Target, a kinase-like protein from Mucoromycotina: MQQVNGVPIYSDDPNSYFEGLNTQPTWFSAQGGVYKCRELSTNKEVAIKKYLVEEDSQYENMFVMPKELVENEIYSMTKCVHPNILELLAVYLHQEFVYLIMPLCTGGSLQQYVFEHHLTVGQLVYIIRSIASGLAKLHEYGYIHRDIKCDNIFLNQQDNSIVIGDFGVVSISPAADSSIEEAGVVLFWSPELVQQKIVNYKIDIWALGIVILEVLNGGKAPYEDEGLEEEEVNTLNRSIYKSIKTI

Starting minibinder, 69 residues: MSEEEELGYEVLAALFAAVLSFYENGETEDVRKFLKKLIKALEKYDEDDEDFSKELKELFEEFIKEAKK

Co-folded model of the target and the binder:
């Protein structure tokens, strides 16, 4: 049986083992879809991320994922096994597609939660500790997440755990969040990433700080409601940075 | 606002300041050390223990001073 770091890789048709793949994706992204499915053998719910990795005239409208990016996602998830990192359960390689099988986090994203609820200080501290723990594990193996934000932080209601998802390629987010304008994503970029100067581990530290602000602002990133252009975001990121120096 | 609520917000402000002060002043090779210290500090937080909250705020202020060296 083929495997990567103990995670099995199958060549069978995943539709023989999971119900829900032959429908529309539950969540859409530019790189493909995420499906809420049920594993037939266990009756457990799972999330399945489906990537097109070979050109096929039947799927001309789908983005073809570079295989290197899919491999990076698989290797990072299989190397970085940690309670605060979304687990990769299995991979299916079938026809032109790669399928990533993951647990379904029934609590949804942190963004969804804080949109309707306020967190206590203790809950925020627990969440930040959880994210920091997952980041420490990723950085230990030389990975930088690069997309830390509330909608990539998931809640497992069964055990009240907090997990980081979407390992540097595709976000697992609700379809409603796909309407978030490009400026929202840029708001989480560190000043040097916005300036396209440096990619290093501190990018995840900046994003962790912005998550703290997002939670305190009821799930809204700083300046999210202002409809800012990229240049205005760069100016605001510098202003946030200067404000920290006065603390 | 109660004294407990005000102290809670002071802890959060110190936490935020410690994270972004390390971002501004810290070195890339020290990120893992910073995260480990942050995790350890946050493991002991008890929102109902006012003395611990004050100790945690002071610890984060020390993080800020260390990051500025």
């Amino acid at each position: 049986m083929q495997q990567v770091n103990g995670v099995p890789i199958y060549s069978d048709d995943p539709n023989s083992y999971f119900e829900g793949l032959n429908t529309q994706p539950t969540w859409f992204s530019a790189q493909g879809g995420v499906y809420k499915c049920r594993e037939l053998s266990t009756n457990k719910e799972v999330a399945i991320k489906k990537y097109l990795v070979e050109e096929d005239s039947q799927y001309e409208n789908m983005f073809v994922m570079p295989k290197e990016l899919v491999e990076n996602e698989i290797y990072s998830m299989t190397k970085c096994v940690h309670p605060n990192i979304l687990e990769l359960l299995a991979v299916y390689l079938h026809q032109e597609f790669v399928y990533l099988i993951m647990p379904l986090c029934t609590g949804g994203s942190l963004q969804q939660y804080v949109f309707e609820h306020h967190l206590t200080v203790g809950q925020l501290v627990y969440i930040i500790r959880s994210i920091a723990s997952g980041l420490a594990k990723l950085h230990e193996y030389g990975y930088i997440h690069r997309d830390i934000k509330c909608d990539n932080i998931f809640l497992n209601q069964q055990d009240n755990s907090i997990v980081i998802g979407d390992f540097g390629v595709v976000s697992i987010s609700p379809a409603a969040d796909s309407s978030i304008e490009e400026a929202g994503v840029v708001l989480f970029w560190s000043p040097e990433l916005v300036q396209q100067k440096i990619v290093n581990y501190k990018i995840d530290i900046w994003a962790l700080g912005i998550v703290i602000l997002e939670v305190l602002n009821g799930g809204k990133a700083p300046y999210e409601d202002e409809g800012l252009e990229e240049e205005e975001v760069n100016t605001l990121n510098r202003s946030i940075y200067k404000s920290i120096k006065t603390i | 606002m109660s004294e407990e609520e005000e102290l809670g917000y002071e802890v959060l402000a110190a936490l935020f300041a410690a994270v972004l002060s390390f971002y501004e002043n810290g070195e890339t090779e020290d990120v893992r050390k910073f995260l480990k210290k942050l995790i350890k500090a946050l493991e002991k937080y008890d929102e109902d223990d006012e003395d611990f909250s004050k100790e945690l705020k002071e610890l984060f202020e020390e993080f800020i001073k260390e990051a500025k060296k």

The site was mostly helical. Binder helix 1 lay against a hydrophobic surface including the target's Trp206, Gly209, Ile212 and Leu213, while helix 2 ran past Val125, Ala132 and Ala136. The turn between them sat beside Lys202. Below, residues numbered above 100 are the target's and the rest are the binder's. All structures and outcomes were computed, and none was tested experimentally.

## Design 1

L15S, E24Q and K68L changed Leu15, which packed on Ile128 and Ile212; Glu24, which touched Tyr241; and Lys68, which grazed Lys245. The substitutions sharply reduced predicted affinity. No reliable pose emerged, perhaps because serine left a hydrophobic patch uncovered.

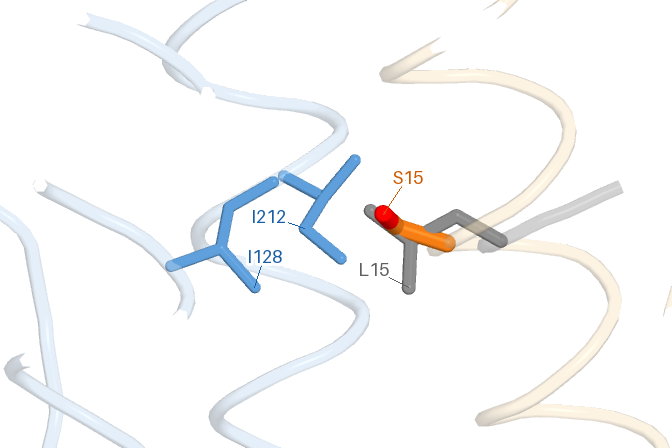
L15S beside Ile128 and Ile212, with the old side chain gray, the new one orange and target residues blue. Here and below, any dashes link polar atoms that lie close in one sampled model; the text follows the consensus of the predictions, so the two can differ.

## Design 2

L12M, F16Y, F34W and E43M came together. Leu12 had contacted Val121 and Leu124, and Phe16 had covered Gly209, Ile212, Leu213 and Ile244. Phe34 and Glu43 were marginal. The set likely made a much looser binder. The complex was uncertain, and burying tyrosine's hydroxyl may have been costly.

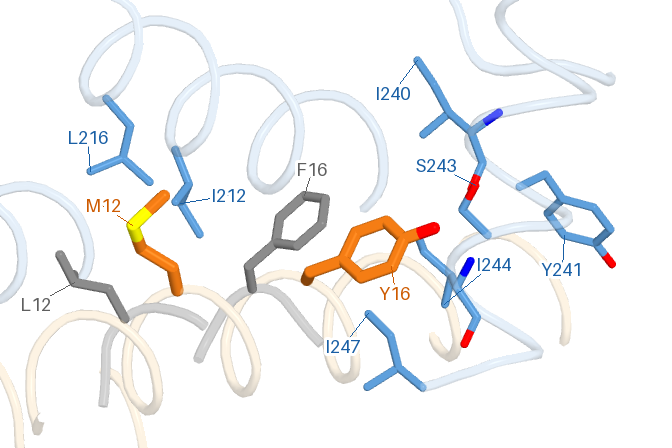
F16Y and L12M near Ile212, Tyr241 and Ile244.

## Design 3

Y23F, E24H and L35A altered Tyr23, which hydrogen-bonded to Glu192 and packed on Lys202 and Trp206; Glu24, beside Tyr241; and Leu35, against Ala132, Leu135, Ala136 and Ile205. The predicted outcome was a large loss, without a dependable pose. Alanine may have left a cavity.

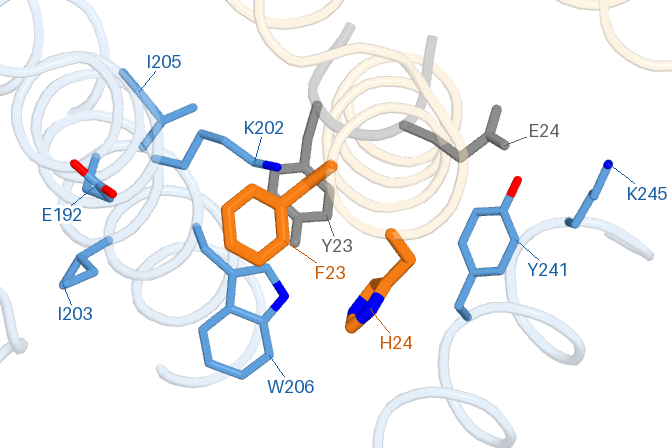
Y23F and E24H near Glu192, Trp206 and Tyr241.

## Design 4

L12F, Y23I, E24A and E27A replaced the contacts with Val121, Glu192 and Tyr241, plus a faint one with Lys202. The model suggested that they severely hindered recognition. It could not place the binder convincingly, leaving the cause unclear.

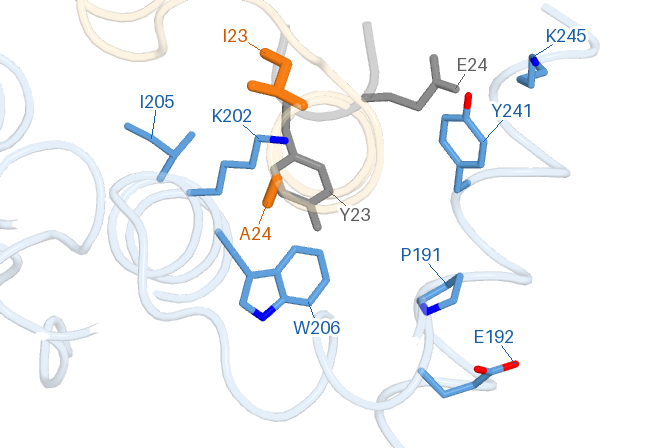
Y23I and E24A near Glu192, Lys202 and Tyr241.

## Design 5

F22M, E47I and K68L changed Phe22, on Ile205; Glu47, hydrogen-bonded to Thr120 and the Gly122 backbone; and peripheral Lys68. Predicted affinity fell steeply, and the pose was unresolved. Isoleucine's side chain cannot hydrogen-bond, though that cost was not isolated.

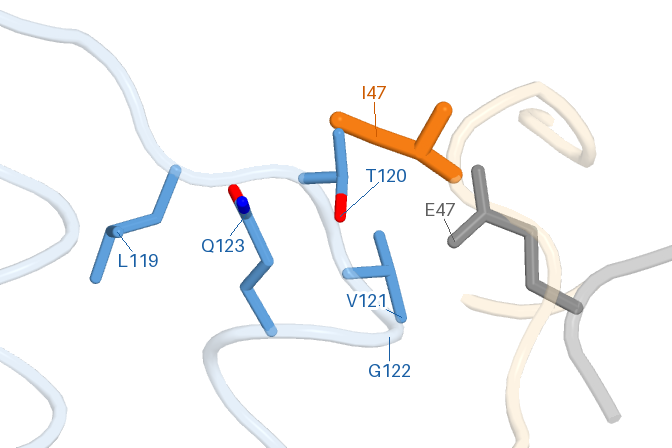
E47I beside Thr120 and Gly122.

## Design 6

V19L, N25E and T28E were next. Val19 had only brushed Ile205, Leu208, Gly209 and Ile212, Asn25 had no lasting contact, and Thr28 rested on Tyr201. The trio likely made a tighter binder and became the incumbent.

Leu19 packed on Ile205 and Leu208, apparently filling space that valine could not reach. Glu28 touched Asn200 and Tyr201 and hydrogen-bonded to the latter's backbone, where an amide suits a carboxylate. Glu25 stayed free. Nearby, Phe16 traded Ile212 for Tyr241, which Ala17 also reached. Either Leu19 or Glu28 could explain the gain.

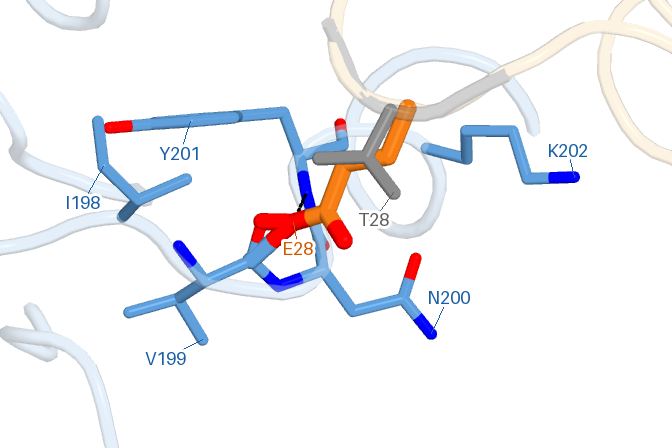
T28E beside Asn200, Tyr201 and Lys202.

## Design 7

F16I, Y23H and L42A altered Phe16 in its hydrophobic patch, Tyr23 on Lys202 and Trp206, and Leu42 on Val125 and Arg129. Against the new incumbent, the computed outcome was a heavy loss. His23 hydrogen-bonded to Glu192, but Ile16 missed Gly209, Ile240 and Tyr241, and Ala42 lost Val125. Reduced hydrophobic coverage probably outweighed the bond.

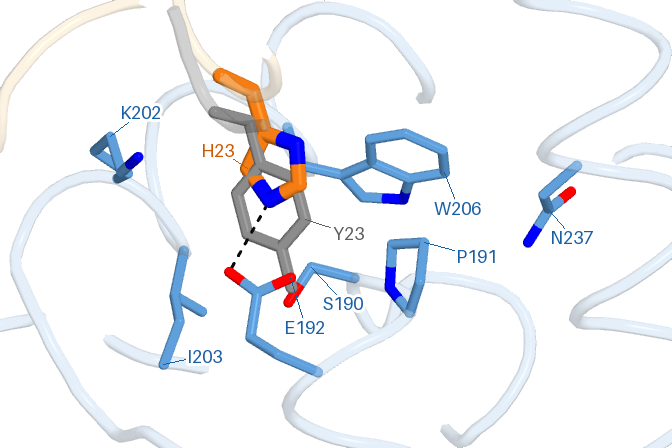
Y23H near Glu192, Lys202 and Trp206.

## Design 8

L20M, Y23L, E43R and E47R changed Leu20 and Tyr23, both on Trp206; Glu43, at the edge of Arg129; and Glu47, bonded to the Gly122 backbone. Modelling suggested greatly hindered recognition. Met20 and Leu23 kept Trp206, but the binder shifted, Arg47 lost the bond and Arg43 approached Arg129. Charge repulsion plausibly contributed.

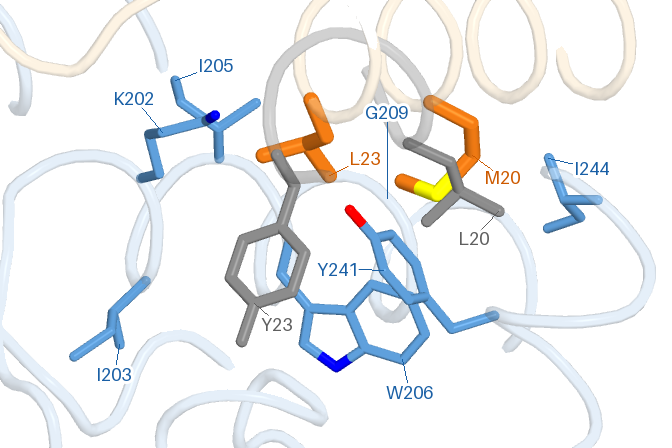
Y23L and L20M near Lys202 and Trp206.

## Design 9

L15F, L20F, F22L and E47D replaced residues contacting Ile212, Trp206, Lys202 with Ile205, and Gly122, respectively. They greatly reduced predicted affinity. Phe15 kept Ile212, but Phe20 traded Trp206 for Tyr241, Leu22 lost Ile205 and Asp47 disengaged. Leu12 also left Val121 and Leu124, suggesting that the new rings unseated helix 1.

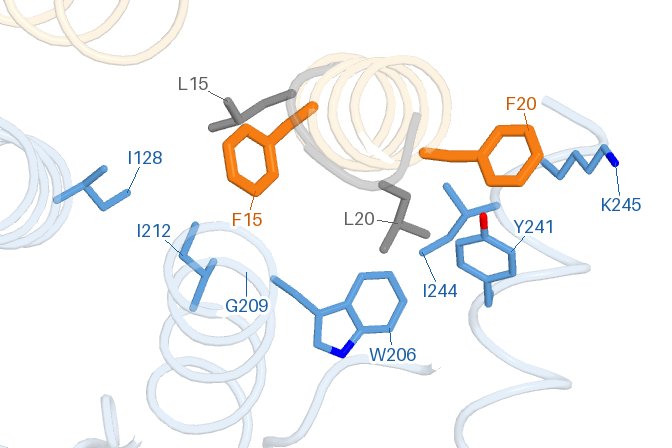
L20F and L15F near Trp206, Ile212 and Tyr241.

## Design 10

G8K, L15V and G26I changed Gly8, barely at Val121; Leu15, on Ile212; and Gly26, whose backbone bonded to Lys202. The result was likely a looser binder. Lys8 packed on Val121 and Ile26 kept the bond, but Val15 had no stable contact, probably being too short. Glu47 also lost its bond.

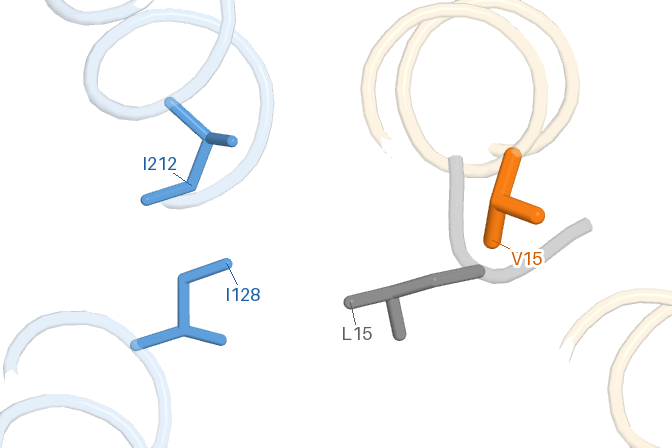
L15V beside Ile128 and Ile212.

## Design 11

L19Y, L35N and E47P altered the two leucines against Ile205 and the glutamate bonded to Gly122. The predicted outcome was a major loss, with no trustworthy pose. Polar groups probably suited the leucines' nonpolar surroundings poorly.

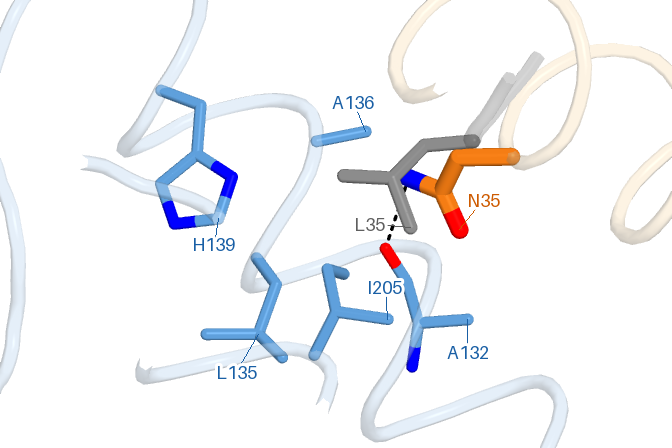
L35N among Ala132, Leu135, Ala136 and Ile205.

## Design 12

L15W, E28Q and V31W changed Leu15 on Ile212, Glu28 bonded to Tyr201, and Val31 against Tyr201, Lys202 and Ile205. The model suggested badly impaired recognition and found no convincing arrangement. The tryptophans may have been too bulky.

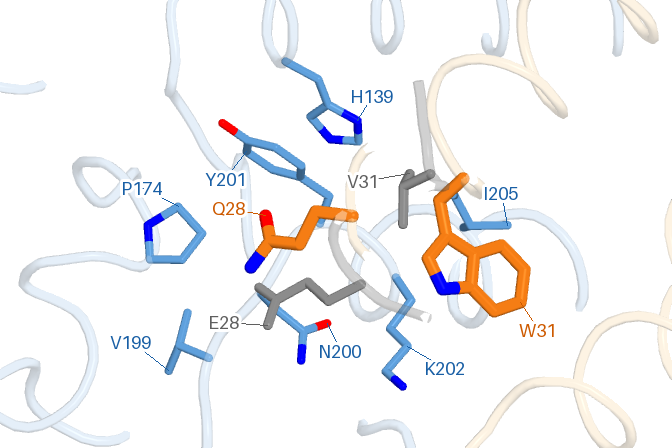
E28Q and V31W near Tyr201, Lys202 and Ile205.

## Design 13

A17L, L19G and L42H replaced Ala17 on Tyr241, Leu19 on Ile205 and Leu208, and Leu42 on Val125 and Arg129. Predicted affinity dropped sharply, and placement was uncertain. Glycine would both remove packing and destabilize the helix.

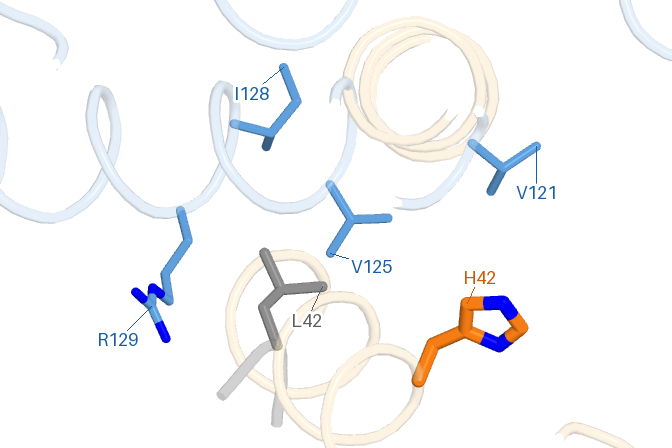
L42H near Val125, Ile128 and Arg129.

## Design 14

A17S, L19A and L35F revisited the Tyr241 contact and both leucines on Ile205. They likely made a far looser binder, with no credible pose. Alanine may have underfilled one space while phenylalanine crowded the other.

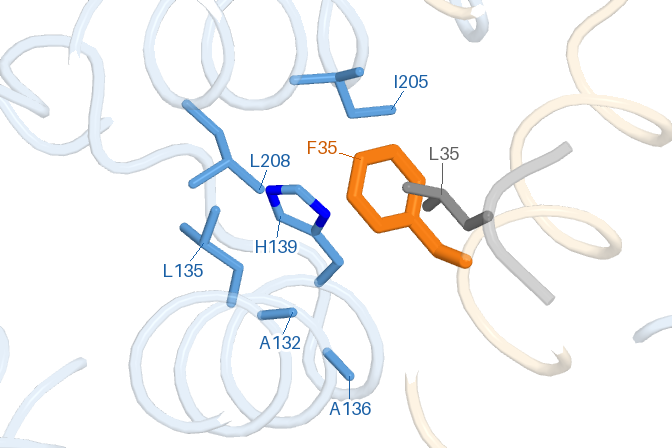
L35F among Ala132, Leu135, Ala136 and Ile205.

## Design 15

L20M, Y23N, G26M and V31S were combined. Leu20 and Tyr23 had packed on Trp206, the backbones of Tyr23 and Gly26 had bonded to Lys202, and Val31 had touched Tyr201, Lys202 and Ile205. The predicted outcome was a gain, making this the incumbent.

Met20 reached Gly209 as well as Trp206. Asn23 kept the packing and backbone bond, and added a hydrogen bond to the backbone of Lys202. Met26 retained its bond, Ser31 touched only Tyr201, and Glu47 let go of Gly122. Asparagine's short amide side chain may have secured the end of helix 1, though no mutation was isolated. L20M had also appeared in design 8, so it was no guarantee of improvement.

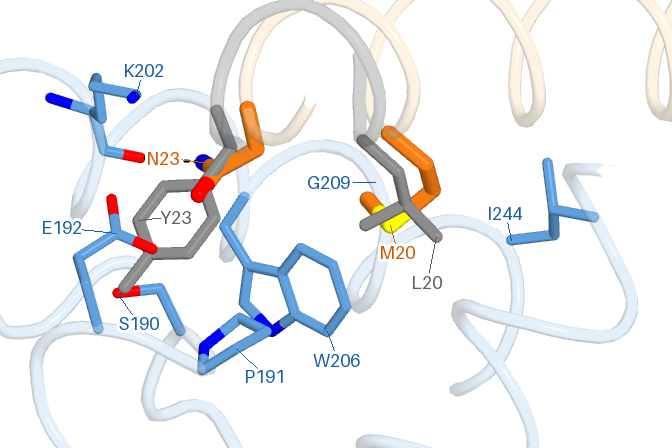
Y23N and L20M near Lys202, Trp206 and Gly209.

## Design 16

F16E, L19F, F22H and E24D changed Phe16 and Leu19, both over Gly209; Phe22, on Lys202 and Ile205; and Glu24, now salt-bridged to Lys245. Modelling suggested much poorer recognition. The binder moved: Glu16 touched only Tyr241, Phe19 went to Lys202 and Trp206, His22 scarcely made contact, and Asp24 lost the bridge. The hydrophobic patch probably could not accommodate a charge at 16.

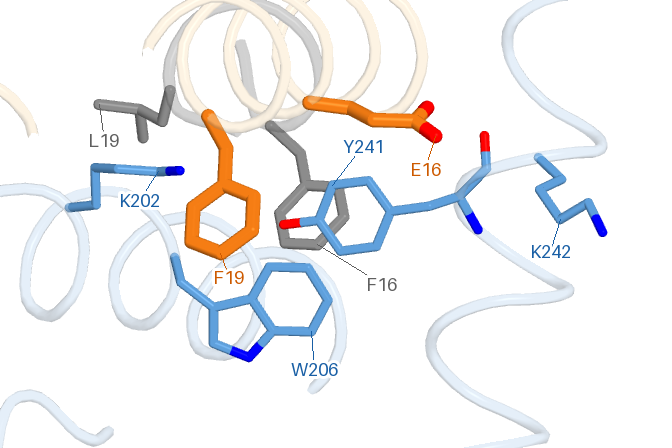
F16E and L19F near Lys202, Trp206 and Tyr241.

## Design 17

E24Y, E27F, F34H and Y45Q replaced Glu24 by Tyr241 and Lys245, unengaged Glu27, Phe34 on Ile205, and Tyr45 on Val121, Gly122 and Val125. The substitutions strongly reduced predicted affinity, leaving no reliable pose. Losing the salt bridge and aromatic packing could both have mattered.

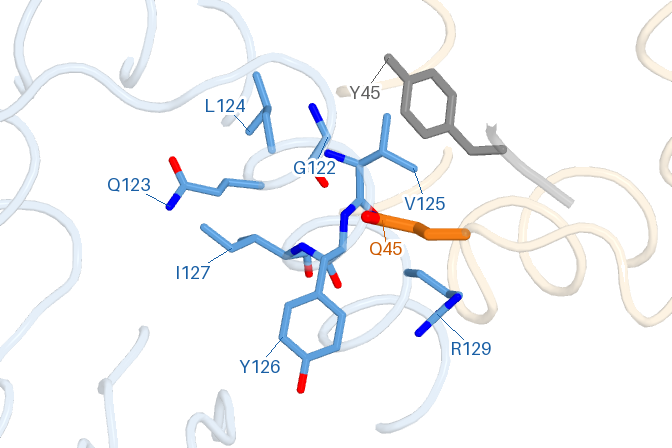
Y45Q near Gly122 and Val125.

## What the target wants

The best overall was design 15, carrying V19L, N25E and T28E along with L20M, Y23N, G26M and V31S: MSEEEELGYEVLAALFAALMSFNEEMEEEDSRKFLKKLIKALEKYDEDDEDFSKELKELFEEFIKEAKK

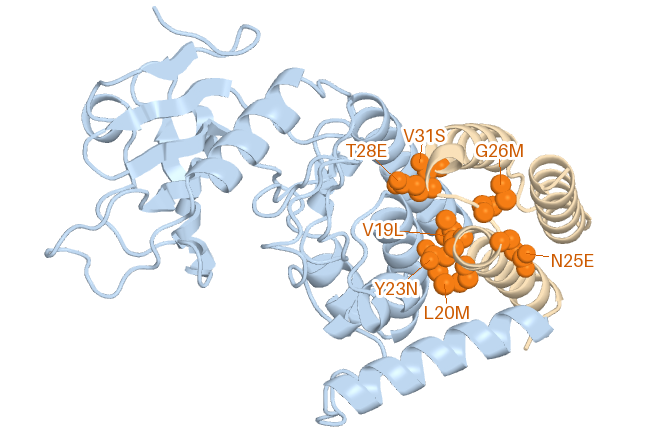
The final complex, with the target pale blue, the binder pale orange and side chains differing from the start as orange spheres.

The predictions favored a well-fitted hydrophobic core: Phe16 over Gly209, Leu213 and Ile244, leucines at 12, 15, 19, 35 and 42, and Met20 or Leu20 on Trp206. Phe22, Phe34 and Tyr45 supplied flanking aromatic contacts. At the rim, they favored Asn23 and Glu28 hydrogen-bonding to the target backbone at Lys202 and Tyr201, Glu24 near Lys245, and a small residue at 31.

They disfavored shrinking the core side chains, making them polar, replacing its leucines with aromatics, or putting positive charge beside Arg129. Since every design carried several mutations, these preferences are inferences from combinations.